A tyrosine sits in a loop at one edge of this binding site, offering both an aromatic face and a hydroxyl group. Beyond it lie charged loop residues, prolines and a largely hydrophobic helix. The target is a response regulator transcription factor from Chitinophaga, possibly just one domain of it.

Target sequence: MKRILVIEDDLLMIHVVELIIQKEGHHADLAYNGKEAAMLLGTYDYDLVIADLKLPFPYLDDLSAQLRNQRARRPMPVILVLPAYFVMDSISSWFGMEAEEIIIRPFSPVELTSKIQALLN

Starting minibinder, 89 residues: MKEYKEKLKEKKEKLKEFKEAGEKLKEKYGEDDIEILDFIEDVTQLIYFVDDVFEGDEDSEELLEELQKFVEKFYEKLIKLKKKKEKEK

Predicted complex (target, then binder):
Amino acid sequence: MKRILVIEDDLLMIHVVELIIQKEGHHADLAYNGKEAAMLLGTYDYDLVIADLKLPFPYLDDLSAQLRNQRARRPMPVILVLPAYFVMDSISSWFGMEAEEIIIRPFSPVELTSKIQALLN
Amino acid sequence: MKEYKEKLKEKKEKLKEFKEAGEKLKEKYGEDDIEILDFIEDVTQLIYFVDDVFEGDEDSEELLEELQKFVEKFYEKLIKLKKKKEKEK
Repeated sequence: MKRILVIEDDLLMIHVVELIIQKEGHHADLAYNGKEAAMLLGTYDYDLVIADLKLPFPYLDDLSAQLRNQRARRPMPVILVLPAYFVMDSISSWFGMEAEEIIIRPFSPVELTSKIQALLN
Repeated sequence: MKEYKEKLKEKKEKLKEFKEAGEKLKEKYGEDDIEILDFIEDVTQLIYFVDDVFEGDEDSEELLEELQKFVEKFYEKLIKLKKKKEKEK
């Protein structure tokens, strides 16, 4: 059993991702905004972060700082979930650090579980 | 059984209706409205979840109940989105 942080401000979508994670036998902590995500990253160690970043994303600077800080101390892969209309130029400085995987919405549950399995094994 | 599969089909069809309603909002209020695009993507994501989980797994009353909760929440989101865009215009 691994501990996964899910960052998503849409209540329905965060529960969809939670169901997918639970079906794979892992634990999901849920953060509905960057402030909650930063607090959880400061409190717990995570084996994986799944971040659904829609524009505008509140507290992005705080979140990116916490992600960089934890990744500097221990391995913690990141999956970025992006909308199909996303343009990378608008977040280039934050995403200049390469995430381990990127998923474009909408995605199949199999696509997400395959990436989780690859990063946690 | 017959009743479980009919309920699953009914809920999936409601989600497809919500997606179609979102597409009509996009045509009416703008092809680049992020709130409308987000709604369409979110409901489409849930439809994919139904296709891969409910149709590929054993019958589950628990999953059917969760799907019903999602259908109700997407209906509420659609109504709020319609009202918001009407007021902005």

All structures and binding outcomes here come from computer modelling, and none has been measured. The binder meets the target with its second helix, which runs from the target's Tyr85 to Pro109, and its third, which covers the target's Leu12, His15 and Val16. Each step edits the running best, initially the starting design. Edits always name binder residues.

Glu41→Lys yields a binder predicted to grip the target far less firmly. The glutamate, on the second helix, rests against the target's Pro83 and Tyr85 and hydrogen-bonds to the Ala84 backbone. With lysine, no reliable complex emerges. A likely reason is that lysine cannot accept that bond and brings positive charge near the target's Arg105. The edit is dropped.

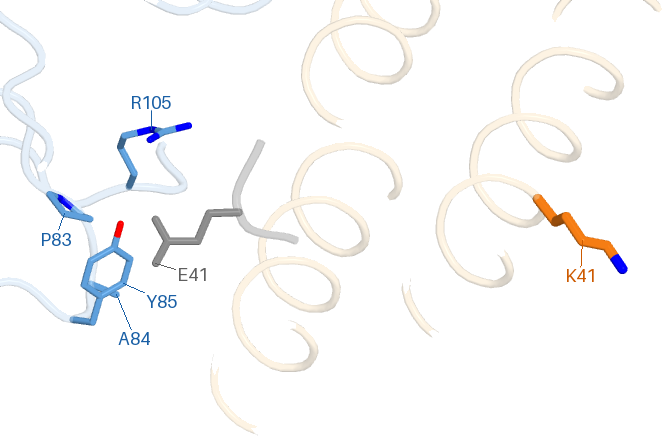
Glu41→Lys overlaid on the earlier pose near target Pro83, Ala84, Tyr85 and Arg105, with the old side chain gray, the new one orange and target residues blue. Only one of the repeated predictions is pictured each time, with dashes for its possible hydrogen bonds; the description keeps to bonds found in a majority of the models.

Carrying Ile34→Leu and Asp42→Pro, the binder is expected to attach much less firmly. Ile34 touches the target's Tyr85, while Asp42 forms salt bridges with its Lys54 and Arg105. The variant has no trustworthy pose. Proline removes the charge and may distort the second helix, though the two effects cannot be separated from that of the leucine. Neither edit stays.

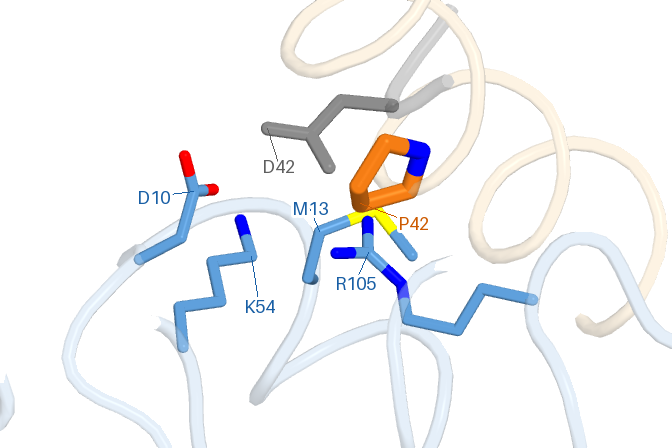
Asp42→Pro overlaid on the earlier pose, with target Asp10, Met13, Lys54 and Arg105.

With Leu46→Phe and Asp57→Asn, the modelled binder appears to bind about as tightly. The larger ring settles against the target's Val16, which leucine only grazes, while loop position 57 loses a faint contact with the target's Lys23. The running best is unchanged.

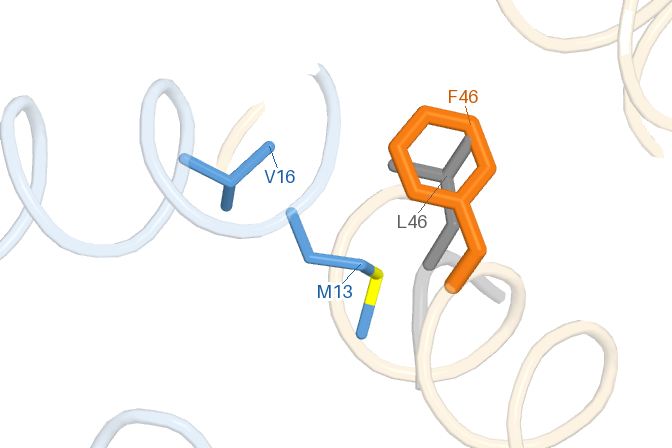
Leu46→Phe beside target Met13 and Val16.

Glu41→Tyr with Phe49→Tyr yields a far weaker predicted grip. The first edit removes the carboxylate by the target's Ala84; the second adds a hydroxyl to a ring lying on its Val16, Ile20 and Pro109. No dependable pose shows which matters, and both are discarded.

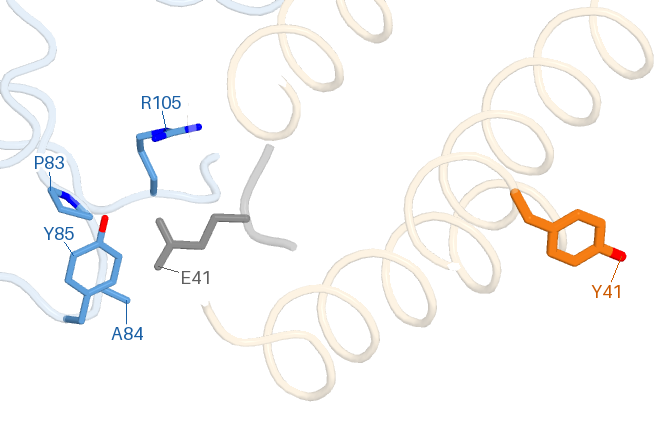
Glu41→Tyr overlaid on the earlier pose, with target Pro83, Ala84, Tyr85 and Arg105.

Carrying Asp42→Tyr and Gln45→Phe, the binder is predicted to attach far less firmly. Gln45 fits against the target's Met13, Pro106 and Phe107 and hydrogen-bonds to the Phe107 backbone. The variant cannot be placed with confidence, perhaps because two rings overcrowd the center of the interface. The pair is set aside.

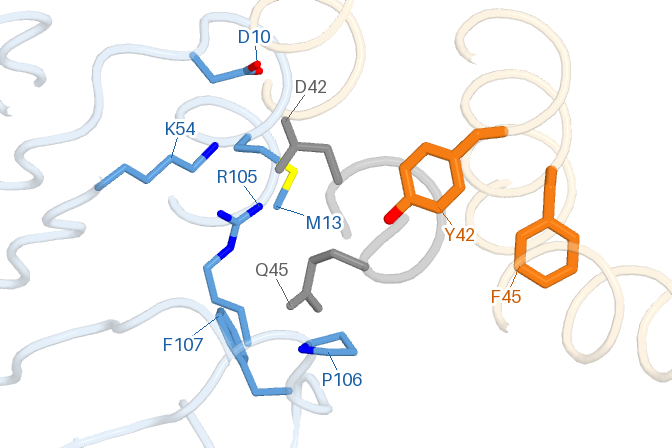
Gln45→Phe and Asp42→Tyr overlaid on the earlier pose, with target Asp10, Met13, Lys54, Arg105, Pro106 and Phe107.

With Glu41→Tyr and Tyr48→Trp, the binder appears to bind less tightly in the model. Tyr48 originally lies on the target's Pro106, and the new contacts are uncertain. Neither edit is kept. Every variant lacking Glu41 has lost ground, which suggests that its carboxylate matters.

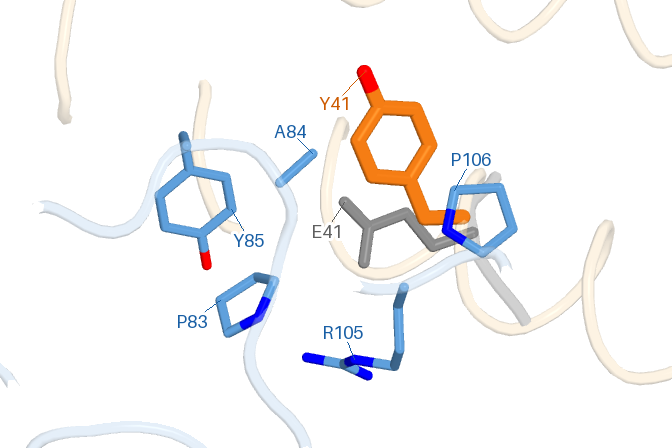
Glu41→Tyr among target Pro83, Ala84, Tyr85, Arg105 and Pro106.

Asp42→Asn with Phe74→Tyr yields a binder predicted to grip more firmly. Asn42 gives up the salt bridges and merely brushes the target's Arg105, but no longer sets a negative charge beside its Asp10. On the third helix, Tyr74 loses steady contact with the target's Leu12, while the binder's Glu41 gains contact with Ala84. Relief of repulsion is a plausible explanation, though neither edit is tested alone. This becomes the running best.

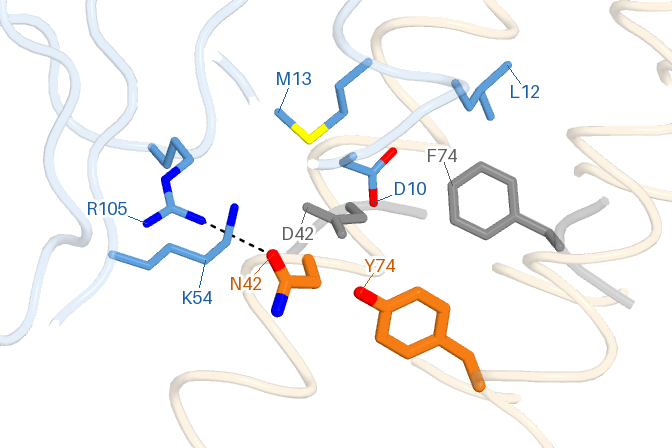
Asp42→Asn and Phe74→Tyr with target Asp10, Leu12, Met13, Lys54 and Arg105.

Carrying Ile34→Lys and Gln45→Val, the binder is expected to attach much more firmly. Lys34 still touches the target's Tyr85, and Val45 keeps Met13, Pro106 and Phe107 while losing the backbone hydrogen bond. The binder shifts: its Glu41 stops packing against Ala84 and Tyr85 and, along with its Asp38, forms a salt bridge to the target's Arg105. Compact valine may allow this seating, but the credit belongs to the pair. Both are carried forward.

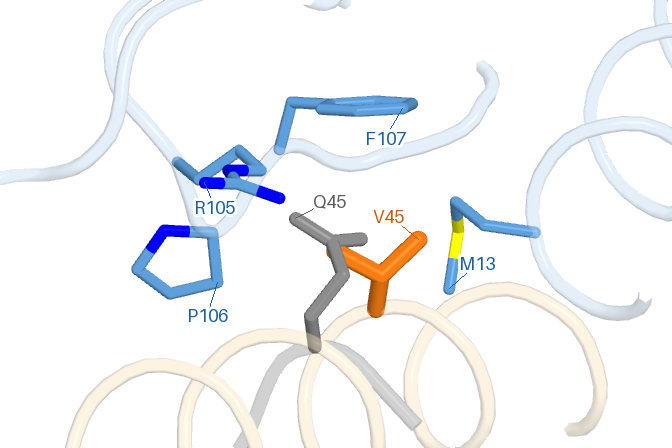
Gln45→Val with target Met13, Arg105, Pro106 and Phe107.

With Lys34→Arg and Leu46→Gln, predicted binding is far less tight, and no convincing pose remains. Arginine keeps the charge beside the target's Tyr85 but changes the shape. Glutamine puts a polar group near its Val16, where the marginal leucine may also support the binder's own fold. Both edits are dropped.

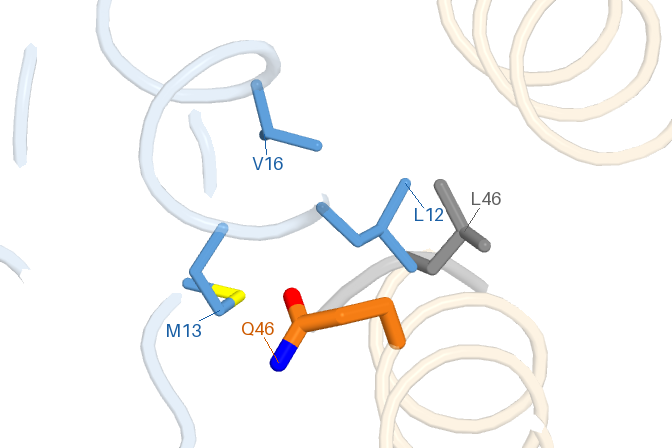
Leu46→Gln near target Leu12, Met13 and Val16.

Asp52→Met yields a binder predicted to grip less firmly. In the running best, Asp52, late in the second helix, touches the target's Pro109 and forms a salt bridge with its Lys23. Methionine touches both but cannot pair with the charge. That loss seems to outweigh new hydrogen bonds from the binder's Asn42 and Tyr74 to the target's Asp10. Aspartate stays.

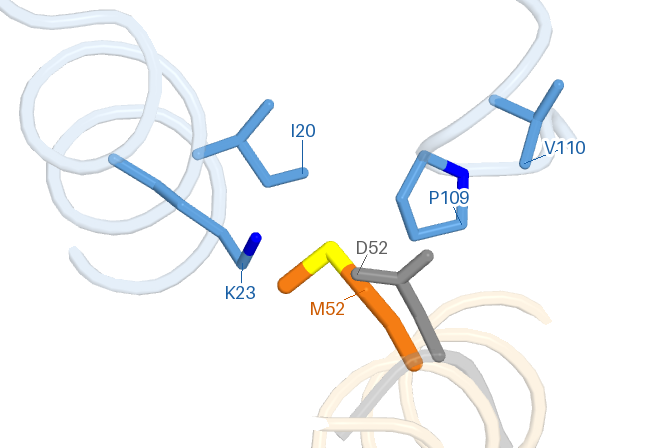
Asp52→Met with target Ile20, Lys23, Pro109 and Val110.

Carrying Leu37→Arg and Tyr74→Phe, the modelled binder attaches far less firmly. Both positions keep their target partners, Tyr85 and Leu12 respectively. Elsewhere, however, the binder's Phe49 leaves Val16, its Asp52 loses Lys23, and its Glu66 loses a hydrogen bond to His15. Arginine near the target's basic loops may unsettle the fit. Neither edit is kept.

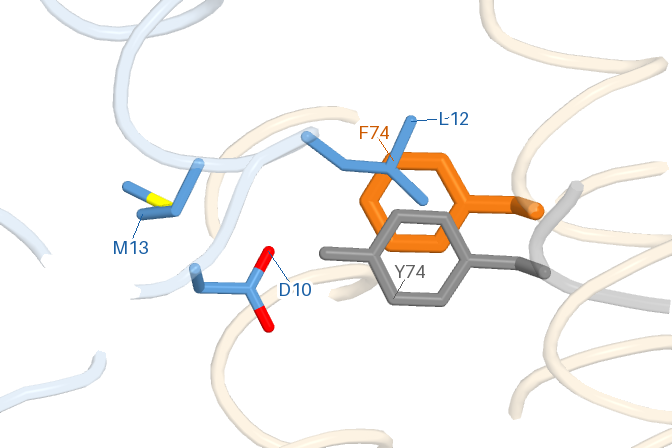
Tyr74→Phe with target Asp10, Leu12 and Met13.

With Lys34→Leu alone, the binder appears to bind far less tightly in the model, and its placement becomes uncertain. Isoleucine and lysine both sit against the target's Tyr85, so the contacts do not explain why leucine fares so poorly. Lysine stays.

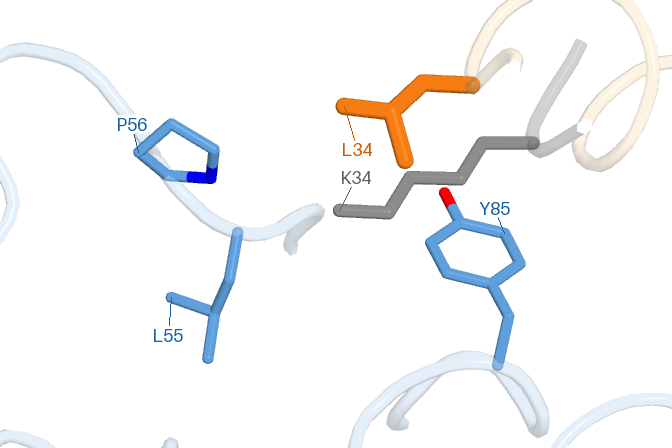
Lys34→Leu near target Leu55, Pro56 and Tyr85.

Asp52→Trp yields a firmer predicted grip. Like methionine, tryptophan sacrifices the salt bridge and touches the target's Lys23 and Pro109, but it also reaches Ile20. The broad ring probably covers enough nonpolar surface to repay the lost charge pair. It joins the running best.

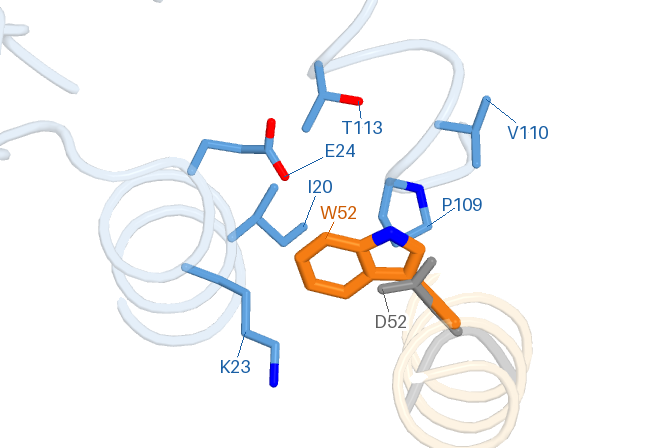
Asp52→Trp with target Ile20, Lys23, Glu24, Pro109, Val110 and Thr113.

Carrying Lys34→Asn and Tyr48→Leu, the binder is expected to attach much less firmly. Tyr48 now spans the target's Pro106, Phe107 and Ser108, and Lys34 lies along its Tyr85. Shorter side chains may fall short at either place, but there is no reliable pose to check. Both are discarded.

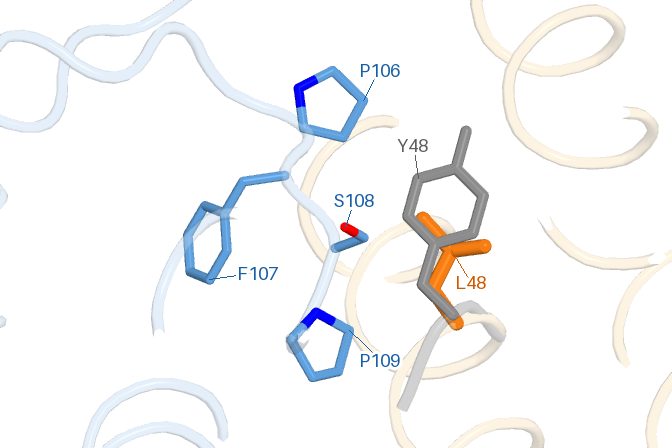
Tyr48→Leu beside target Pro106, Phe107, Ser108 and Pro109.

With Tyr48→Arg and Tyr74→Phe, predicted binding is about as tight. Arg48 loses the target's Phe107 but keeps Pro106 and Ser108 and hydrogen-bonds to the Pro106 backbone. Phe74 still touches the target's Leu12. Its acceptability here hints that Arg37 caused the earlier loss, although the background differs. The running best stands.

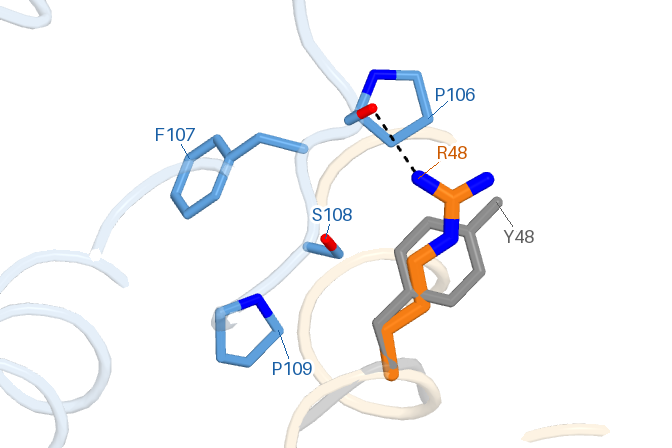
Tyr48→Arg beside target Pro106, Phe107, Ser108 and Pro109.

Lys73→Gly yields a binder predicted to grip more firmly. Lysine on the third helix presses against the target's Leu12, whereas glycine hardly reaches it. Removing a long charged chain may ease crowding there, but no new contact explains the gain. The edit is carried forward.

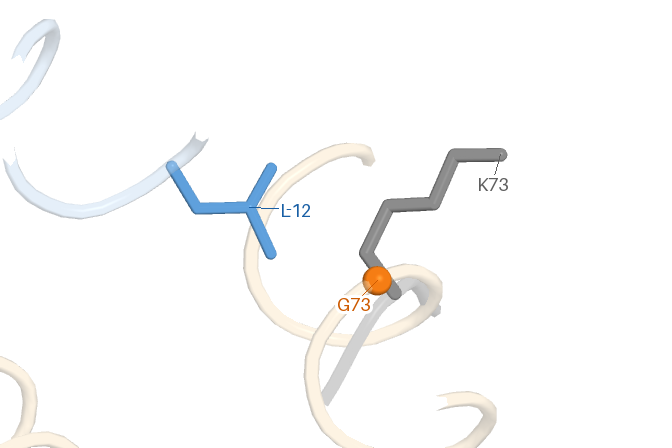
Lys73→Gly beside target Leu12.

Carrying Phe70→Leu and Lys80→Ala, the binder is expected to attach with about equal firmness. Leu70 keeps the target's Leu12, His15 and Val16 but misses Leu19, and position 80 has no lasting target contact either way. An aromatic ring seems optional at 70. Neither edit is adopted.

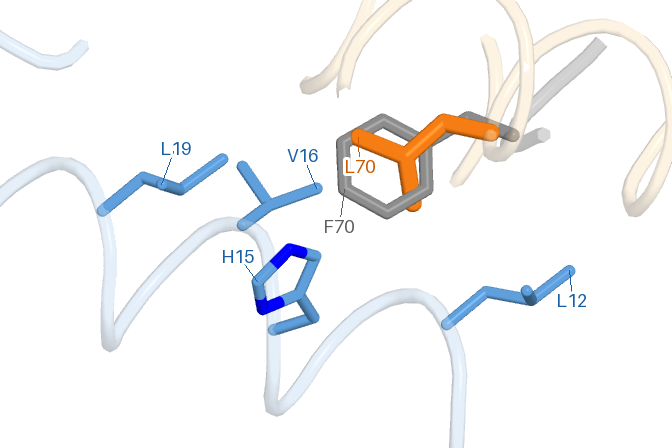
Phe70→Leu with target Leu12, His15, Val16 and Leu19.

With Glu20→Lys and Phe49→Tyr, the modelled binder appears to bind about as tightly. Position 20, on the first helix, makes no steady target contact, and Tyr49 preserves the packing against the target's Val16, Leu19, Ile20 and Pro109. This tolerance points toward Tyr41 as the trouble in their earlier pairing. The running best is retained.

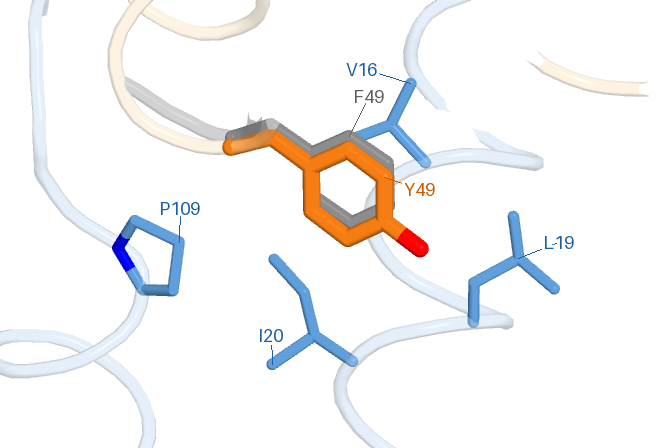
Phe49→Tyr with target Val16, Leu19, Ile20 and Pro109.

The best design overall carries Ile34→Lys, Asp42→Asn, Gln45→Val, Asp52→Trp, Lys73→Gly and Phe74→Tyr. It is predicted to bind far more firmly than the start, through a confidently modelled interface.

Final sequence: MKEYKEKLKEKKEKLKEFKEAGEKLKEKYGEDDKEILDFIENVTVLIYFVDWVFEGDEDSEELLEELQKFVEGYYEKLIKLKKKKEKEK

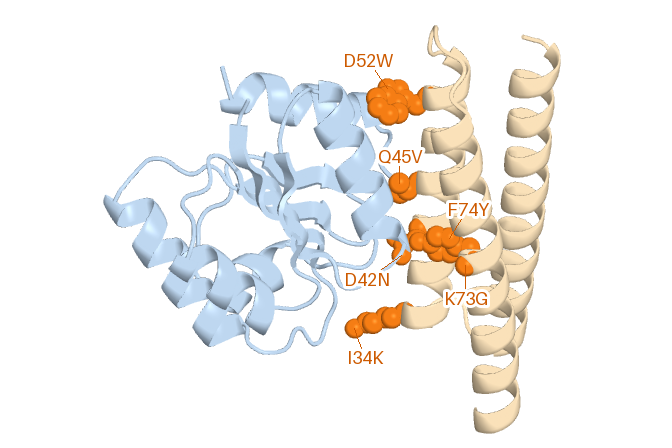
The final complex, with the target pale blue, the binder pale orange and side chains that differ from the start as orange spheres.

Against this target, the predictions favor a helix that is polar at one end of the site and hydrophobic at the other. The binder's Lys34 and Leu37 lie on the target's Tyr85, acids at 38 and 41 pair with Arg105, and neutral Asn42 hydrogen-bonds to both Asp10 and Arg105. Farther along, they favor compact Val45 against the target's Met13, Pro106 and Phe107, tyrosine or arginine at 48 over Pro106, an aromatic ring at 49 on the hydrophobic helix, and tryptophan at 52 across Ile20, Lys23 and Pro109. The third helix suits phenylalanine or leucine at 70, glycine at 73, a ring at 74 on the target's Leu12, and Lys77 paired with its Asp10.

The clearest things to avoid, by these predictions, are lysine at 41, leucine at 34 and methionine at 52. Tyrosine at 41, proline at 42, rings at 42 and 45, arginine at 37, glutamine at 46, leucine or tryptophan at 48, and arginine or asparagine at 34 are also suspect, though each appears only alongside another edit.